# Substitutions in a nanobody designed against a DUF433 protein

The target is the DUF433 domain-containing protein of Halonotius roseus.

Target sequence: MVTIVETPDTLNGEPRIAETRIGVLDIAELVLDSGYTPADTADQLDLEVTAVYHALVYYHDHTEQMRELRRERSETEKILSQSAIQPPTHVQQSRSTLTNTSPASS

Starting nanobody, numbered sequentially along the chain: EVQLVESGGGLVQPGGSLRLSCAASGFTFSDYAMAWFRQAPGKEREGVSGIISVVGRTYYADSVKGRFTISSDNAKNTVYLQMNSLRPEDTAVYYCARASRLHFDVLNPDVYQYWGKGTLVTVSS

Nothing here is measured: all structures and effects on binding are computed predictions.

## 1. D31P and R57L

Binder D31, in CDR1, forms a salt bridge with target R21. Binder R57, in CDR2, pairs with target D46, rests on Q44 and hydrogen-bonds to the D43 backbone. The predicted change in binding is a large decrease. No reliable pose emerges, perhaps because neither proline nor leucine can form a salt bridge.

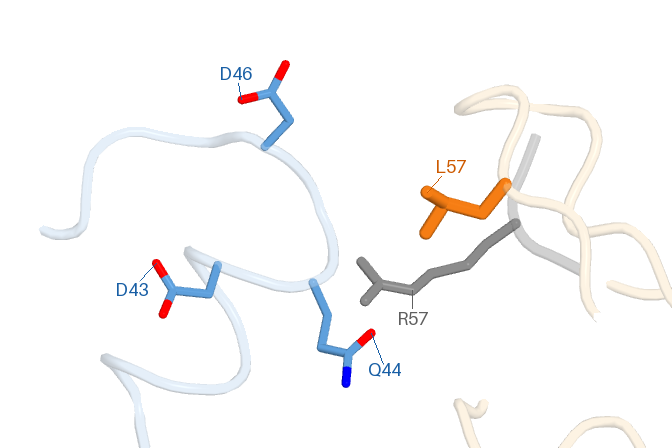
R57L near target D43, Q44 and D46, with the old side chain gray, the new one orange and target residues blue. Here and below, any dashes link polar atoms that lie close in one sampled model; the description keeps to bonds found in a majority of the models.

## 2. R101S and Y114R

In CDR3, R101 lies against target E29, while Y114 hydrogen-bonds to target E77 and packs against L80 and A84. As modeled, the mutant appears to leave binding essentially unaffected. In a shifted pose, S101 only grazes E29, but R114 forms a salt bridge with E77 and keeps the packing, which may compensate. The parent sequence is retained.

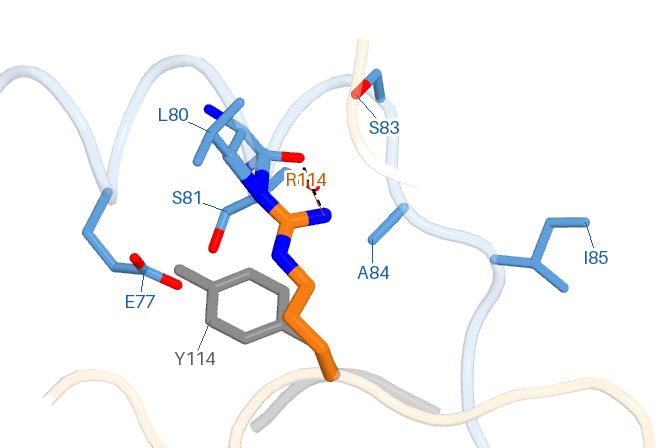
Y114R with target E77, L80 and A84.

## 3. Y32N and H103L

Binder Y32 brushes target E77, and H103 packs against and hydrogen-bonds to target Y36. The predicted effect on binding is neutral, and neither substitution is kept. The binder moves, N32 makes no lasting contact and L103 merely skims target L30. New packing of binder L102 on target L45 may offset the losses.

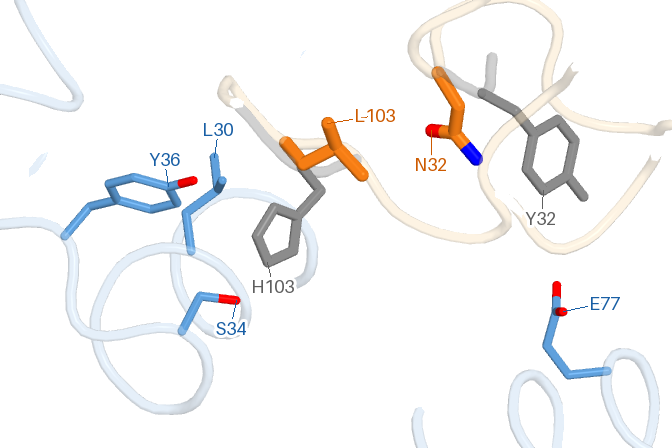
H103L and Y32N with target L30, Y36 and E77.

## 4. R101T and L102R

Binder R101 touches target E29, and L102 rests on target D26 and L30. The mutant is expected to bind far less avidly than the parent sequence. It cannot be placed with confidence. Since serine is tolerated at 101 in mutant 2, the likelier cause is a charge at 102 beside the nonpolar L30.

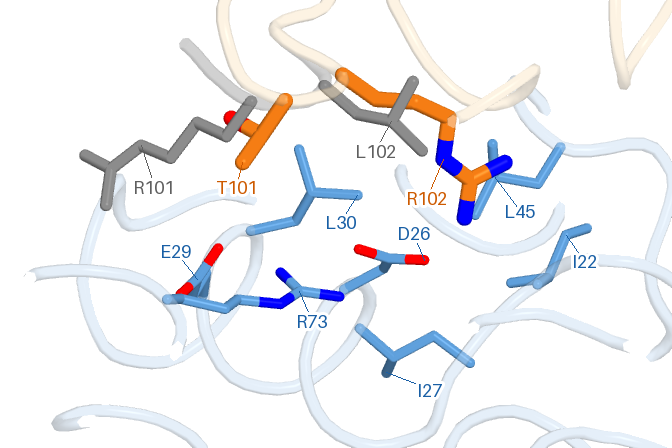
R101T and L102R laid onto the parent pose, near target D26, E29 and L30.

## 5. H103T and P109E

H103 hydrogen-bonds to target Y36, whereas P109, further along CDR3, has no persistent contact. This mutant is predicted to be a far worse binder than the parent sequence. Its pose is unresolved. A β-branched threonine or the loss of proline could disturb the loop, but the two are not separated.

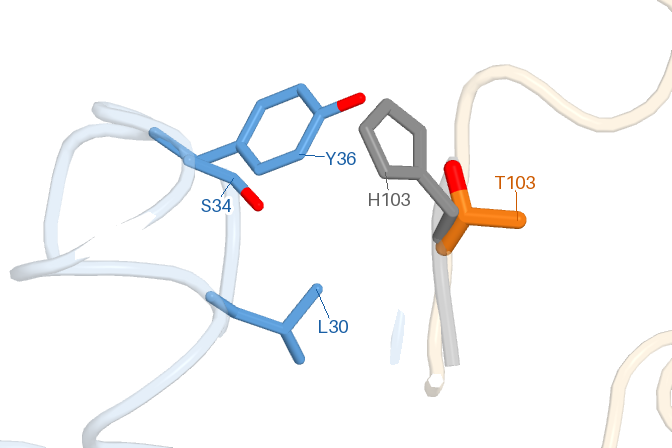
H103T laid onto the parent pose, beside target L30, S34 and Y36.

## 6. G56D and D105G

Binder G56 makes no regular contact, and D105 hydrogen-bonds through its backbone to target Y36. Computed binding shows a large decrease. No dependable pose is found. Glycine may loosen CDR3, or the new aspartate may strain CDR2 or be repelled by the acidic surface near it.

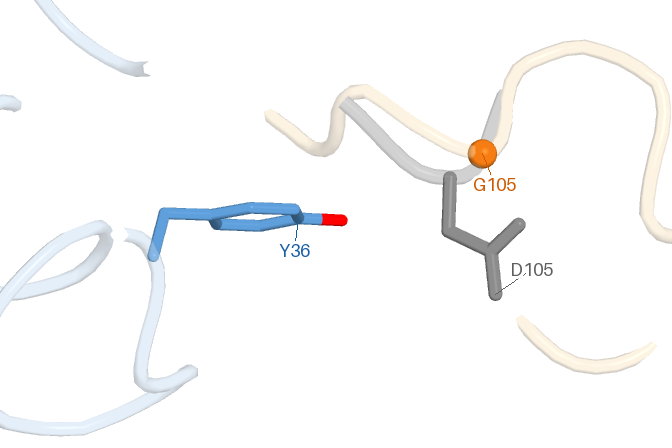
D105G beside target Y36.

## 7. R57Y and R101K

The two binder arginines face acidic sites, R57 at target D43 and D46 and R101 at target E29. The modeled pair appears to impair binding severely. The complex has no trustworthy arrangement. Lysine preserves the charge at 101, so suspicion falls on losing R57, as in mutant 1.

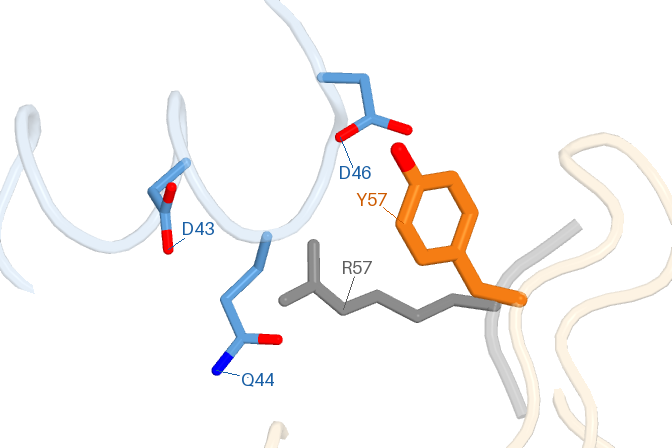
R57Y laid onto the parent pose, with target D43, Q44 and D46.

## 8. L102F and D105W

Binder L102 contacts target D26 and L30, and the D105 backbone bonds to target Y36. The predicted effect is strongly unfavorable for binding. Docking becomes uncertain, possibly because the aromatic rings crowd the loop or because the aspartate helps to shape it.

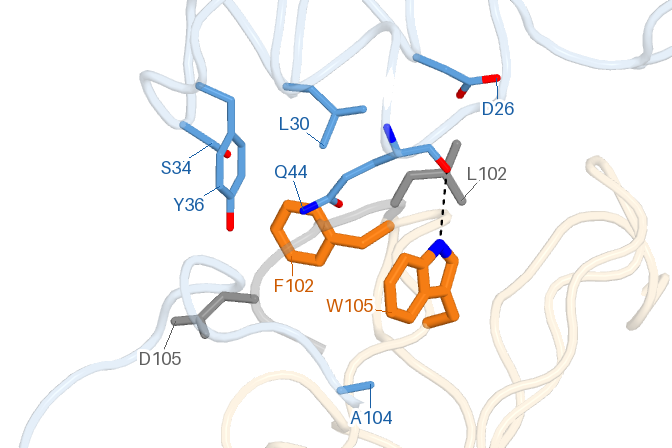
L102F and D105W with target D26, L30 and Y36.

## 9. F104R and D105M

Binder F104 sits among target L30, Y36, T41, Q44 and L45, and both its backbone and that of D105 bond to Y36. Binding is expected to be far weaker than for the parent sequence. No convincing pose remains. Arginine probably suits this largely nonpolar pocket poorly, although D105 is also lost.

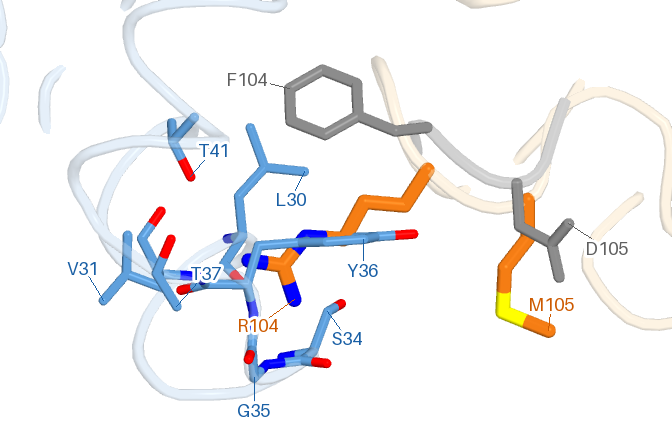
F104R and D105M laid onto the parent pose, near target L30, Y36 and T41.

## 10. S30D and V55T

S30, in CDR1, has no stable contact, and V55, in CDR2, packs against target L45. The mutant is predicted to be a better binder and becomes the parent sequence. D30 forms a salt bridge with target R21, and T55 still covers L45. As the pose shifts, binder R101 replaces R98 in pairing with target E77. The added charge pair is a plausible cause, though it is not isolated.

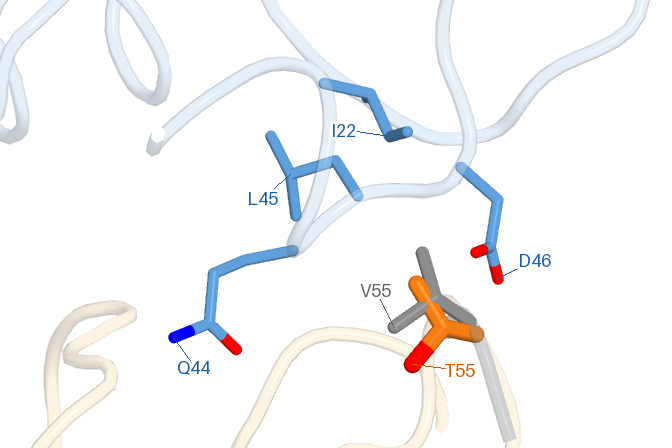
V55T with target I22, Q44, L45 and D46.

## 11. F104N and Y114R

Binder F104 fills the pocket between target L30, Y36 and L45, and Y114 now rests on target L80 and A84. The predicted change in binding is a steep decrease. The model settles on no pose. Y114R is tolerated in mutant 2, which points to the small, polar asparagine failing to fill the pocket.

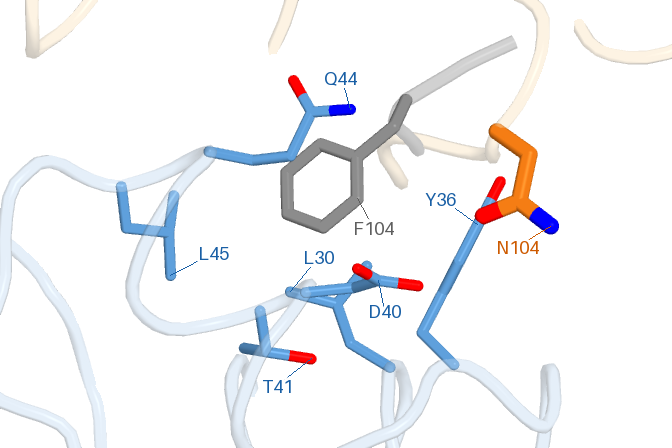
F104N laid onto the parent pose, among target L30, Y36, T41 and L45.

## 12. D30G and P109E

Binder D30 pairs with target R21, and P109 lightly touches target V91. In the model, these substitutions appear to impair binding greatly. Neither new residue holds a contact, the pose moves, and binder R101 loses its salt bridge to target E29. Lost charge pairing and a looser CDR3 may both contribute.

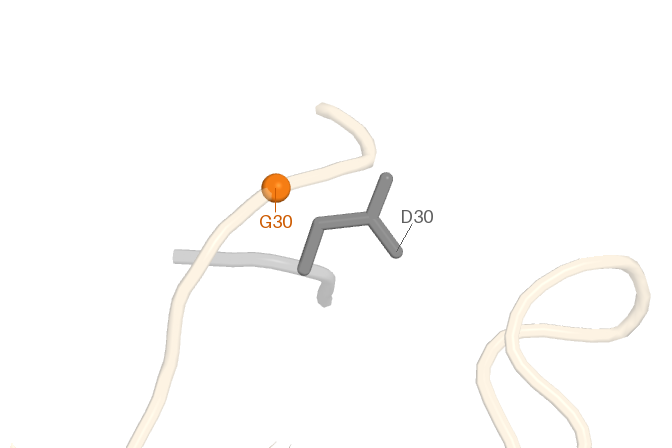
D30G with the parent laid onto the new pose, and no target residue near enough to draw.

## 13. F104L and P109E

F104 occupies the pocket beside target Y36, while P109 is marginal to the interface. The computed effect is unfavorable for binding. In a shifted pose, L104 keeps most of the packing but loses target T41 and the backbone bond to Y36, and E109 has no steady partner. Either substitution could be responsible.

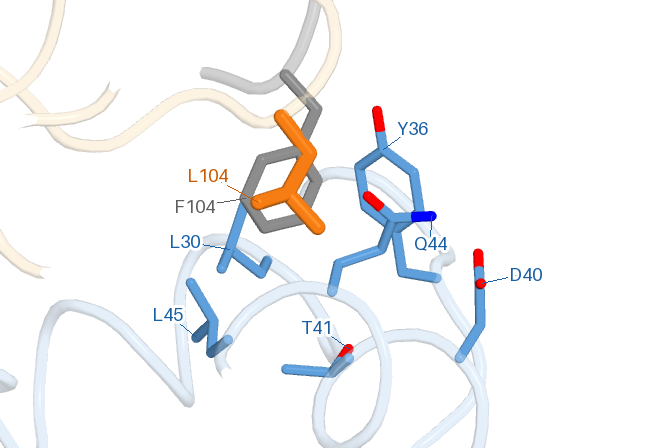
F104L among target L30, Y36, T41 and L45.

## 14. S100L and Y114F

Binder S100 hydrogen-bonds to target E77, and Y114 lies on target L80 and A84. The mutant is expected to bind about as well as the parent sequence, which is retained. Despite some movement, L100 still touches E77 and F114 keeps the tyrosine's packing, suggesting that neither hydroxyl is essential.

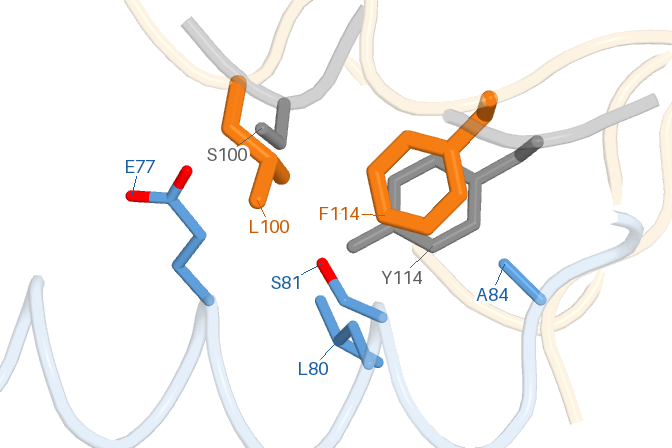
Y114F and S100L with target E77, L80 and A84.

## 15. D31Y and T55G

Binder D31 now only grazes target L11 and R21, while T55 packs on target L45. The prediction is for a far worse binder than the parent sequence. Y31 finds no regular partner and G55 scarcely reaches L45. Uncovering that leucine, or removing an acid near R21, may explain the loss.

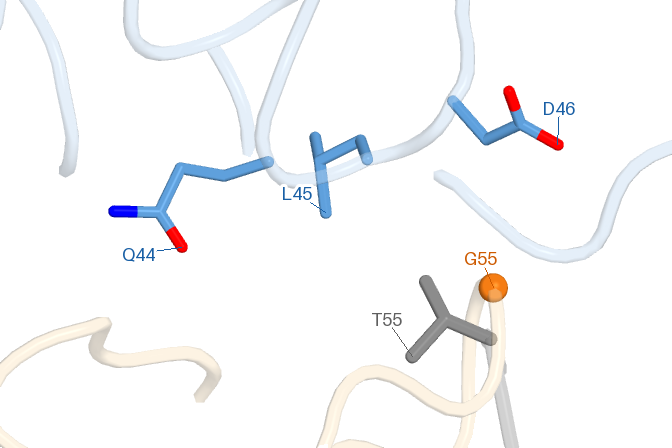
T55G with target Q44, L45 and D46.

## 16. R101E and F104M

Binder R101 bridges target E29 and E77, and F104 fills the nonpolar pocket. Predicted binding decreases sharply. No pose is well supported. Glutamate at 101 would be repelled by both acids, a likely cause, although methionine may also fit the pocket less well.

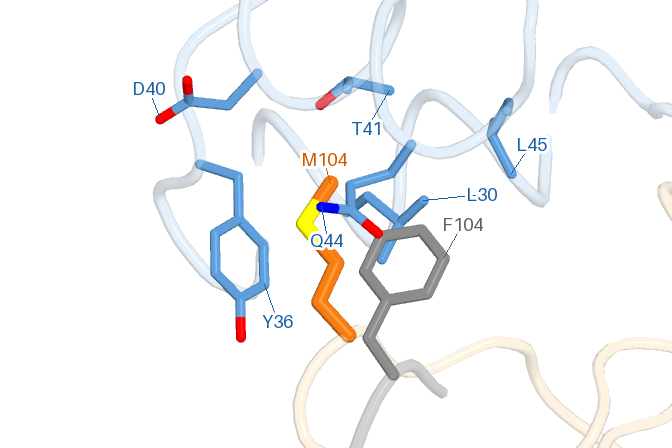
F104M among target L30, Y36, T41 and L45.

## 17. F104L and Y114L

Binder F104 is enclosed by target L30, Y36, T41, Q44 and L45, and Y114 covers target L80 and A84. As modeled, the pair appears to leave binding about unchanged, and it is not kept. The pose shifts, L104 packs as in mutant 13, and L114 retains only A84. Leucine thus seems adequate in the pocket, which implicates P109E in that earlier decline.

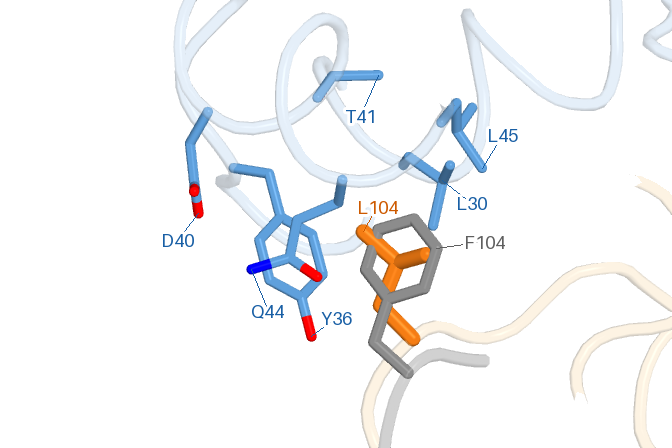
F104L with target L30, Y36, Q44 and L45.

## 18. V54L and H103N

Binder V54 packs against target R21 and I22, and H103 packs on and hydrogen-bonds to target Y36. The predicted effect is favorable for binding, and both substitutions are kept. L54 and N103 retain the same partners. In the adjusted pose, binder Y32 gains a hydrogen bond to target D26, and D31 takes over from D30 at target R21. A closer CDR1 fit may help, but neither substitution can be credited alone.

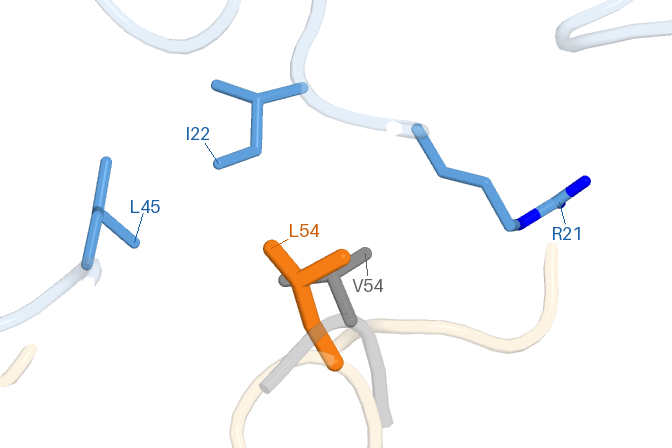
V54L with target R21, I22 and L45.

## What the predictions favor

Mutant 18 is the best design, carrying S30D, V54L, V55T and H103N. It is predicted to bind far better than the starting nanobody, with a moderately confident interface.

Final sequence: EVQLVESGGGLVQPGGSLRLSCAASGFTFDDYAMAWFRQAPGKEREGVSGIISLTGRTYYADSVKGRFTISSDNAKNTVYLQMNSLRPEDTAVYYCARASRLNFDVLNPDVYQYWGKGTLVTVSS

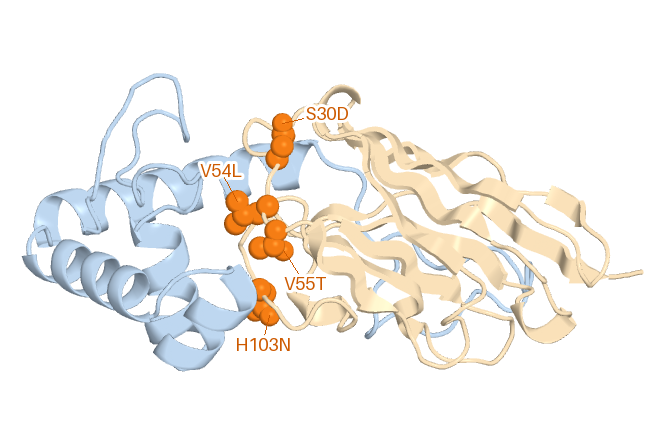
The final complex, with the target pale blue, the binder pale orange and side chains that differ from the start as orange spheres.

The predictions favor a nonpolar core, with phenylalanine or leucine at binder position 104 in the pocket lined by target L30, Y36 and L45, and leucine beside it at 102. Around this core they favor arginine at 57 facing target D46, an acid at 30 or 31 facing target R21, and side chains at 54 and 55 large enough to cover target I22 and L45. Asparagine or histidine at 103 bonds to target Y36, and arginine at 101 complements target E29 and E77, although neither contact seems indispensable. Positions 100 and 114 appear permissive.

The substitutions to avoid are polar or charged residues at 104, arginine or phenylalanine at 102, an acid at 101, glycine at 55, P109E, and replacement of R57 or D105. Because all substitutions are tested in pairs, these assignments to single positions remain inferences.